The target is elongation factor P lysine hydroxylase.

Target sequence: MNSTHHYEQLIEIFNSCFADDFNTRLIKGDDEPIYLPADAEVPYNRIVFAHGFYASAIHEISHWCIAGKARRELVDFGYWYCPDGRDAQTQSQFEDVEVKPQALDWLFCVAAGYPFNVSCDNLEGDFEPDRVVFQRRVHAQVMDYLTNGIPERPARFIKALQNYYHTPELTAEQFPWPEALN

Starting nanobody, numbered sequentially along the chain: QVQLQESGGGLVQAGGSLRLSCAASGNINSGFILGWYRQAPGKERELVASIAAKGYTHYADSVKGRFTISRDNAKNTVYLQMNSLKPEDTAVYYCAAFDRLAVPPDFDDDEANYYWGQGTQVTVSS

The predicted pose of the binder on its target:
């Protein structure tokens, strides 16, 4: 955890970007993350991240940025949660769905000046070769975003992070190719 | 591959109750968000209720307090208990399952992640 990065900053930045246009606010929760659609009692959508972890908030924002209009109408238990992904097929499905959110995590972290790590919390098994292969897929996705464009919601959030934290424009050199670990 | 089959629709007087059931084929687990939608004649399909992992639920304002969504994981079935029915509840009701582990085909477009039942008619007479 970085003493210069606090989750309250993400709340401020996110809400300034999306509270009006998307009727969506980032909320610190307790133990479990959840997405709650607006209703008559709370007339805005809520992204609730757990435990006040900066990285957890980033990851929930990344998944929200990927979530389509249909999914944003539904109550959902934490986007980072992998339900019973213990077999190889379910793990492969998890990795496929996580490439874009973790590519956004990386872009957001660099934009904030915060260290990025591929989230092991969402992966079954601690196999170093599989981890590096997944990290390289995420890297390829980052390169695609930098080359072909970043979608509007994540692009807006990146800009806001850069303005808040005074970080430079994103370049490919800021995203080193994942090397196999010794 | 998931297939959904609704049952329990029918004709009922205002103030009455019905219970809809949706039997699923295939393993619908915490990787799915389950829901009930409805479509009245001349109107767009609307979300009525949804239920996610660990039992989190959400309801449309028009049915809150009257309708209850639930699931029975052992029977691979989702239910909609409809109480205090009104004529405006008349619609075809669809069971839906949203696959959280499917990669959407385009940014901001995840309609393809849904599996749909064929629908069951609910008619509420005054």
């Amino acid at each position: 955890m970085n003493s210069t990065h606090h989750y309250e900053q993400l709340i401020e930045i996110f809400n300034s970007c999306f509270a009006d246009d998307f009727n969506t606010r980032l909320i610190k929760g307790d133990d479990e993350p959840i997405y709650l659609p607006a209703d008559a009692e709370v007339p805005y959508n809520r992204i609730v991240f757990a435990h006040g972890f900066y990285a957890s908030a980033i990851h929930e924002i990344s998944h929200w940025c990927i979530a389509g209009k249909a999914r944003r109408e539904l109550v959902d238990f934490g986007y980072w949660y992998c339900p019973d992904g213990r077999d190889a097929q379910t793990q492969s499905q998890f990795e496929d769905v996580e490439v874009k959110p973790q590519a956004l995590d990386w872009l957001f972290c660099v934009a904030a000046g915060y260290p990025f790590n591929v989230s092991c919390d969402n992966l079954e098994g601690d196999f170093e070769p599989d981890r590096v292969v997944f990290q390289r897929r995420v890297h390829a996705q980052v390169m695609d975003y930098l080359t072909n464009g970043i979608p509007e919601r994540p692009a807006r959030f990146i800009k806001a992070l850069q303005n808040y934290y005074h970080t430079p424009e994103l370049t490919a050199e800021q995203f080193p190719w994942p090397e196999a670990l010794n | 591959q998931v297939q959904l089959q609704e049952s329990g629709g029918g004709l009922v007087q205002a103030g009455g109750s019905l219970r809809l059931s949706c039997a699923a084929s295939g393993n619908i687990n915490s990787g799915f968000i389950l829901g009930w939608y409805r479509q009245a004649p001349g109107k767009e399909r609307e979300l009525v209720a949804s239920i996610a992992a660990k039992g989190y639920t959400h309801y449309a304002d028009s049915v809150k307090g009257r309708f209850t969504i639930s699931r029975d994981n052992a029977k691979n079935t989702v239910y909609l208990q409809m109480n205090s029915l009104k004529p405006e509840d008349t619609a075809v009701y669809y069971c839906a399952a949203f696959d959280r582990l499917a990669v959407p085909p385009d940014f901001d477009d995840d309609e393809a992640n849904y599996y749909w039942g064929q629908g069951t008619q609910v008619t509420v007479s005054s």

Every structure and every effect on binding described here comes from computation, not from experiment.

## Mutant 1

What is the binding outcome of H58->V with D109->Y in the nanobody?

Prediction: A large reduction.

H58 in CDR2 rests against target P37 and V75, while the shorter valine reaches only P37. In CDR3, D109 grazes target G68, and tyrosine finds no steady partner. Binder K64 also loses its salt bridge to target D39. Poorer coverage of V75 may contribute, but either substitution could be responsible.

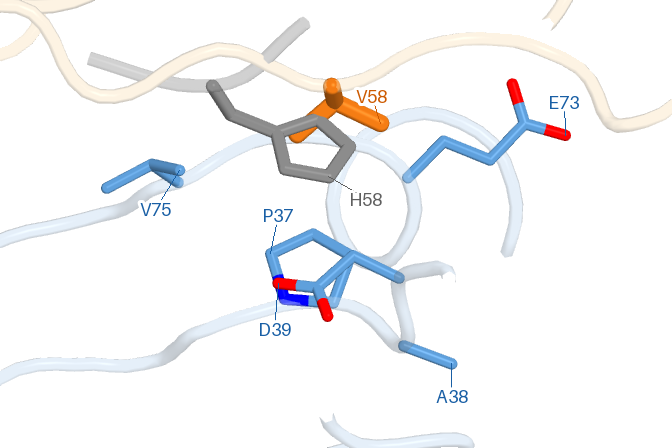
H58->V near target P37 and V75, with the old side chain gray, the new one orange and target residues blue. In every panel, a dashed line is a polar contact in that particular model; the description keeps to bonds found in a majority of the models.

## Mutant 2

Does the mutant with S30->V, T57->N, D108->L and D110->N bind more tightly or more loosely than the parent sequence?

Prediction: Far more loosely.

In CDR3, D108 forms salt bridges with target R72 and R153, and D110 hydrogen-bonds to the backbone of target G68. Their neutral replacements only brush the surface. V30 loosens a contact with target P83, and position 57 stays peripheral. Removing both acids beside a basic patch is a plausible cause.

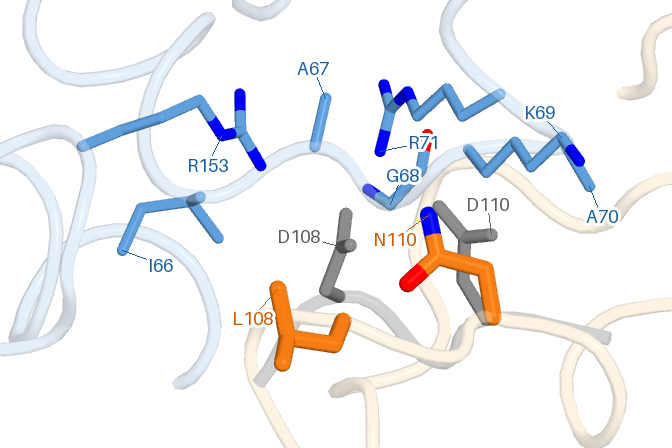
D108->L and D110->N near target G68, K69, R71 and R153.

## Mutant 3

Does L101->I with Y114->S enhance affinity over the parent sequence?

Prediction: No, affinity is diminished.

Both positions are in CDR3. Either side chain at 101 only skims target Q93 and V97. Y114 covers target A70, a contact that serine loses, perhaps because it is too small and polar.

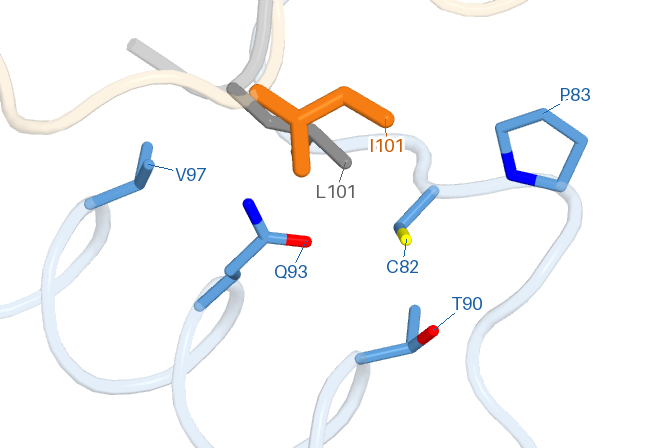
L101->I near target T90, Q93 and V97.

## Mutant 4

Does F98->Y improve binding to the target?

Prediction: Yes, an improvement.

Both rings sit against target R71 and L74, so this CDR3 residue's own contacts do not explain the gain. Elsewhere, binder D106 gains a salt bridge to target K100, and binder S30 a hydrogen bond to target D84. The hydroxyl may subtly reposition the loops. Y98 joins the parent sequence.

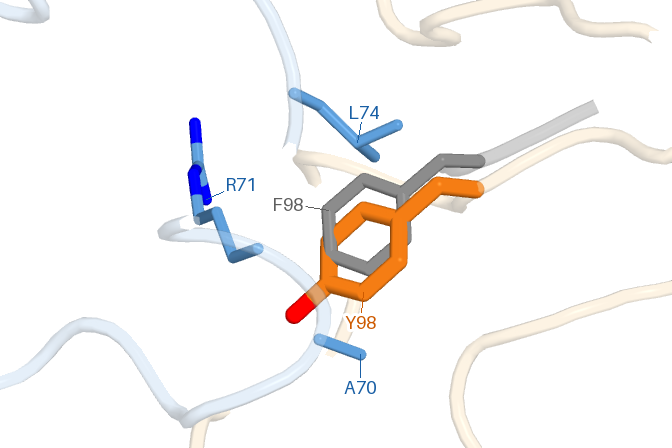
F98->Y beside target A70, R71 and L74.

## Mutant 5

Is Y98->F with R100->K a stronger binder, a weaker binder or no change?

Prediction: No appreciable change.

Like arginine, lysine at binder position 100 in CDR3 pairs with target D76 while sitting near the like charge of target R71. It also reaches target W80. F98 keeps the ring contacts, but the bonds gained with Y98 disappear. Lysine may offset that reversion, and the parent sequence stays.

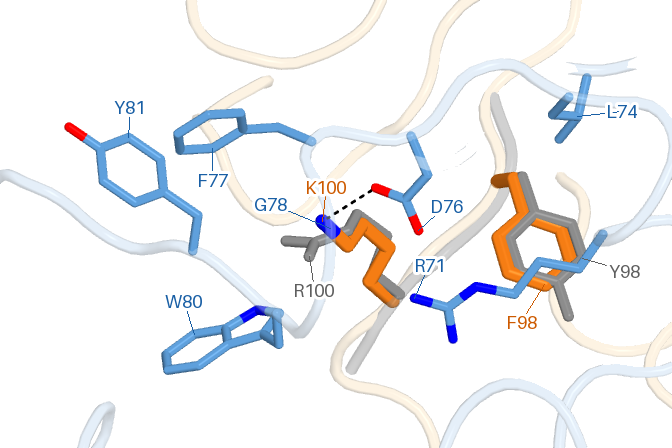
Y98->F and R100->K near target R71, L74, D76 and W80.

## Mutant 6

What do I33->E, S50->T, H58->F and E111->Y together do to binding?

Prediction: They impair it greatly.

The nanobody shifts on the target. I33 in CDR1 had lain against target L74 and D76, but E33, T50 and F58 now gather around target F77, and Y111 meets target L74. A glutamate probably suits neither greasy L74 nor acidic D76, though the shift makes blame hard to assign.

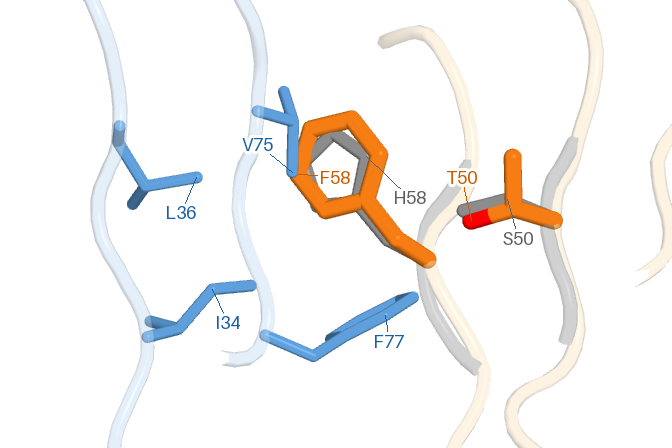
H58->F and S50->T near target I34, V75 and F77, with the old binder laid onto the new pose.

## Mutant 7

What happens to binding with D110->Y?

Prediction: A large reduction.

In the parent sequence, D110 hydrogen-bonds to the backbone of target K69, A70 and R71, around the start of a helix. A small carboxylate suits the exposed backbone NH groups typical of such a spot. Tyrosine loses these bonds and merely grazes A70, which likely explains the drop.

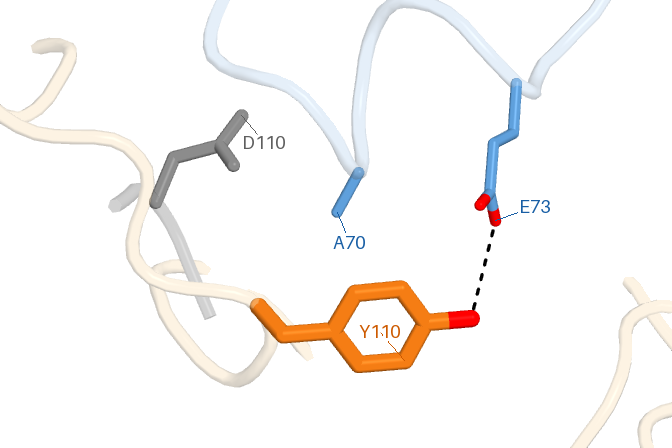
D110->Y near target A70 and E73, with the old binder laid onto the new pose.

## Mutant 8

Does I33->F with P105->Q bind more tightly or more loosely than the parent sequence?

Prediction: More loosely.

F33 keeps target L74 and D76 and adds V75, but binder L47 and A52 lose their contacts with L74 and V75, respectively. Position 105 in CDR3 stays marginal. The ring may crowd its neighbors, or losing proline may loosen the loop.

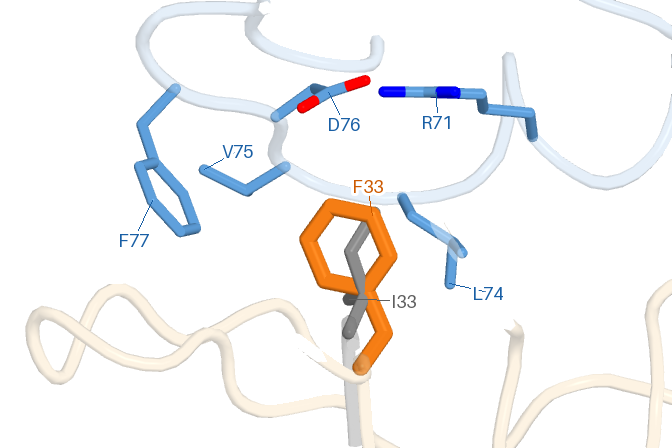
I33->F beside target L74, V75 and D76.

## Mutant 9

Does combining S30->T, R100->V, D106->L and D108->G enhance affinity?

Prediction: No, it is comparable.

The binder gives up hydrogen bonds to target D84 and salt bridges to target D76, K100, R72 and R153. G108 keeps the backbone bond to target K69, and V100 lies against target R71 and Y79. Either those lost bonds matter little, or removing the repulsion from R71 compensates. The parent sequence is unchanged.

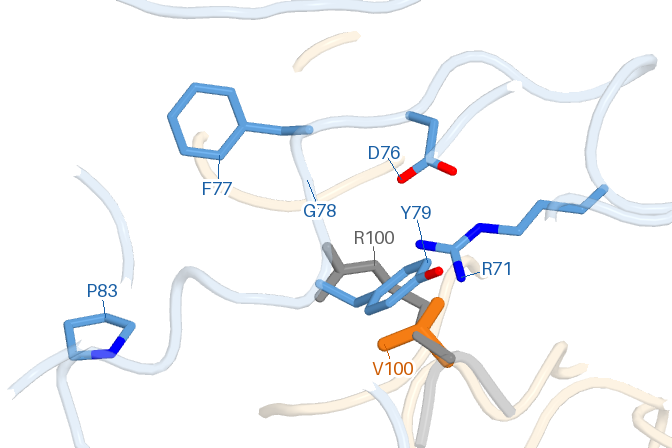
R100->V near target R71, D76 and Y79.

## Mutant 10

Does D108->E represent an improvement in binding?

Prediction: No, binding is neither better nor worse.

Glutamate preserves the salt bridges to target R72 and R153 and the backbone bond to target K69. The site appears to accommodate either acid, and the parent sequence keeps D108.

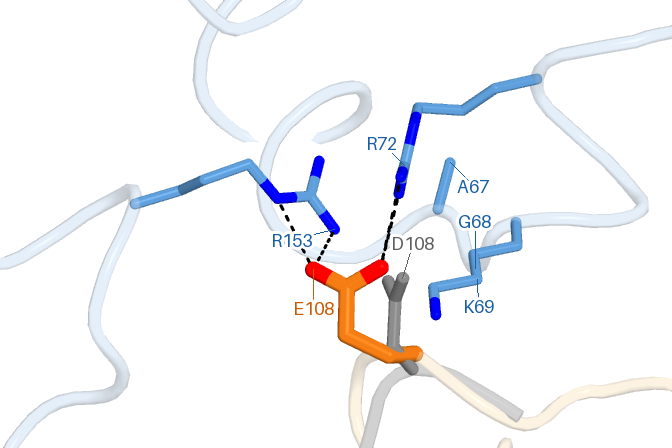
D108->E near target K69, R72 and R153.

## Mutant 11

Which bin fits R100->L with D108->E: stronger, weaker or no change?

Prediction: Stronger binder.

E108 again keeps the salt bridges. L100 gives up the bridge to target D76 but rests against target R71 without repelling it. Since D108->E alone makes little difference, leucine is the likely source of the gain, perhaps by offering an uncharged surface to that arginine. Both substitutions enter the parent sequence.

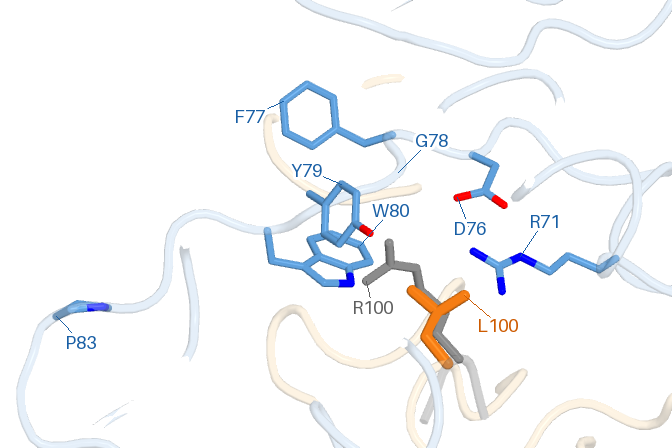
R100->L near target R71, D76 and G78.

## Mutant 12

How do G31->V and A53->L affect binding?

Prediction: They leave it about the same.

In CDR1, position 31 trades a faint contact with target W80 for one with target F94. In CDR2, leucine meets target F77 just as alanine does. The extra bulk seems to add little, and neither substitution is kept.

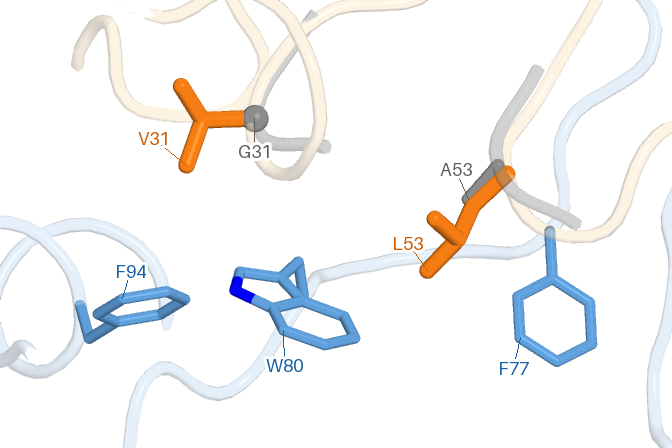
G31->V and A53->L near target F77, W80 and F94.

## Mutant 13

What is the binding outcome of L100->Y, L101->P, D106->N and D110->F?

Prediction: A large reduction, with no reliable placement on the target.

In the parent sequence, these CDR3 residues engage target R71, Q93, K100 and the G68 to R71 stretch, respectively. The new contacts cannot be read. Losing D110 is a likely contributor given mutant 7, and proline may also distort the loop.

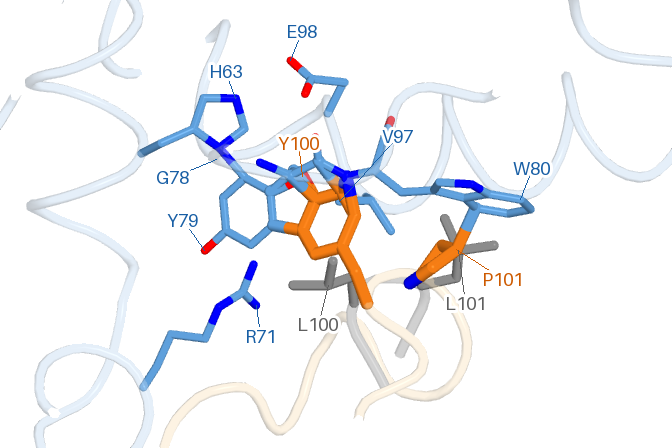
L100->Y and L101->P near target R71, Y79, W80 and V97.

## Mutant 14

Does the mutant with S30->T, Y56->T, Y98->R and L100->P bind more tightly or more loosely?

Prediction: Much more loosely, and its position on the target is uncertain.

Y56 in CDR2 had hydrogen-bonded to target E32 and covered I34 and F77, a span threonine is unlikely to match. R98 would put positive charge near target R71, and P100 would constrain CDR3. Any of these could contribute.

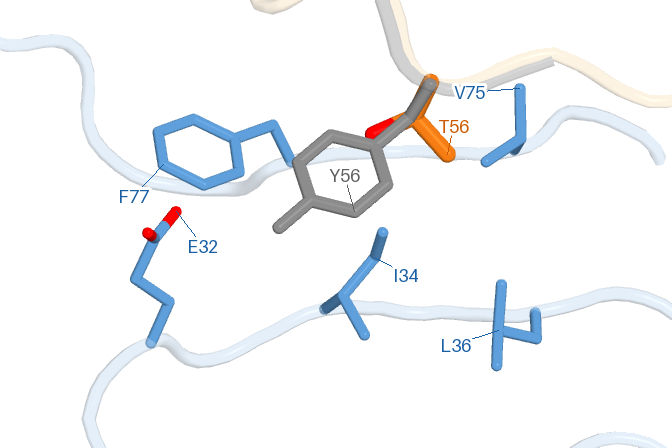
Y56->T near target E32, I34 and F77, with the mutant laid onto the earlier design's pose.

## Mutant 15

Do F32->Y, D106->S, F107->Y and Y114->L together enhance affinity?

Prediction: Yes, affinity is enhanced.

F107 in CDR3 only brushes target G68, whereas Y107 lies against target P151 and R153 and hydrogen-bonds to R153, including its backbone. L114 still covers target A70, S106 drops the salt bridge to target K100, and position 32 stays out of steady contact. Y107 is the most visible gain, though its effect is not isolated. All four join the parent sequence.

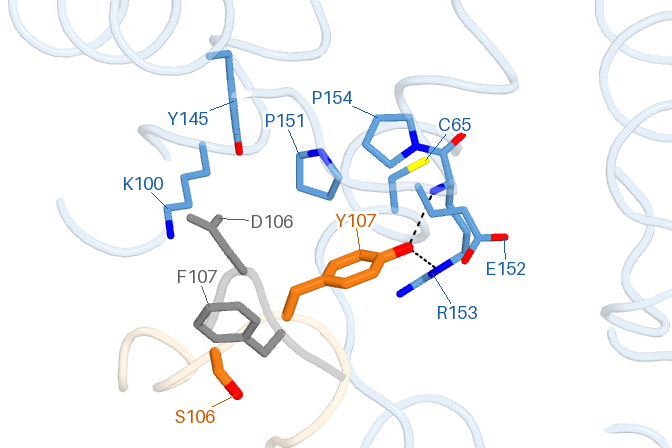
F107->Y and D106->S near target K100, P151 and R153.

## Mutant 16

Is binding improved by S30->G, S50->K, T57->D and D110->Y?

Prediction: No, a severe regression, with no trustworthy arrangement of the complex.

Positions 30 and 57 are marginal in the parent sequence, but S50 in CDR2 hydrogen-bonds to the backbone of target V75, where lysine may not fit. D110->Y is already predicted to be very costly alone and could account for much of this.

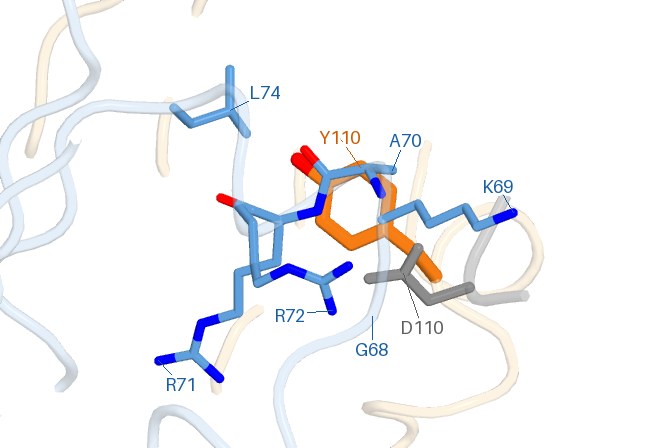
D110->Y near target G68 to R72, with the mutant laid onto the earlier design's pose.

## Mutant 17

Do Y56->K, L100->E, Y107->R and L114->F make a stronger binder, a weaker binder or no change?

Prediction: A much weaker binder.

K56 stays against target I34 and F77 but loses the hydrogen bond to E32. E100 pairs with target R71, yet sits near the like charge of D76. R107 loses hold of target P151 and R153, plausibly repelled by the latter. F114 keeps target A70 and adds L74. The new contacts apparently cannot make up for the losses.

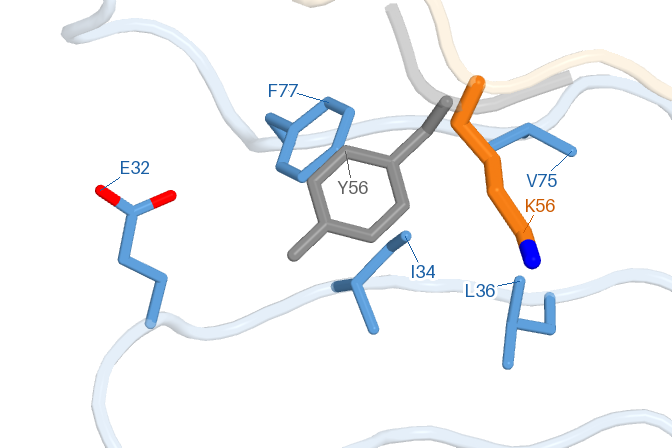
Y56->K near target E32, I34, V75 and F77.

## What the predictions favor

The best design is mutant 15: QVQLQESGGGLVQAGGSLRLSCAASGNINSGYILGWYRQAPGKERELVASIAAKGYTHYADSVKGRFTISRDNAKNTVYLQMNSLKPEDTAVYYCAAYDLLAVPPSYEDDEANLYWGQGTQVTVSS

It carries F32->Y, F98->Y, R100->L, D106->S, F107->Y, D108->E and Y114->L. It is predicted to bind far better than the starting nanobody, with a confidently modelled interface.

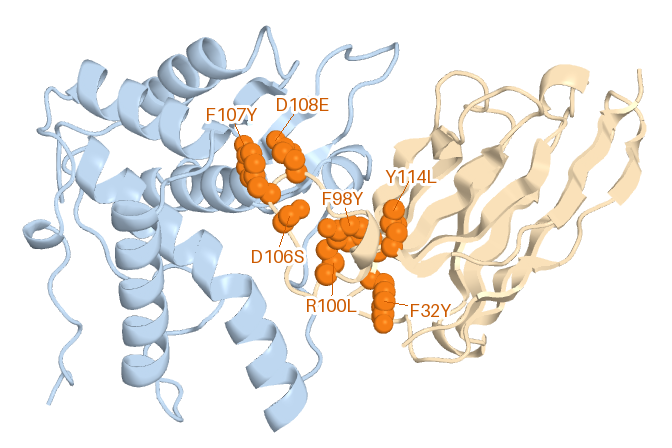
The final complex, with the target pale blue, the binder pale orange and side chains that differ from the start as orange spheres.

The predictions most clearly favor aspartate at binder position 110, bonded to the target backbone from G68 to R71. Nearby, they favor tyrosine at 98 against target R71 and L74, and uncharged leucine at 100, between opposite target charges. Tyrosine at 107 and an acid at 108 suit target R153, although the acid can be lost in some combinations. Leucine or an aromatic ring at 114 covers target A70.

Binder I33, S50, Y56 and H58 meet the largely hydrophobic patch of target I34, P37, L74, V75 and F77, with Y56 also bonding to E32. They seem best retained, though the evidence comes only from combined substitutions.

Above all, the predictions argue against a bulky ring at 110. More tentatively, they disfavor positive charge facing target R71 or R153, proline at binder positions 100 or 101, and a small polar residue at 114.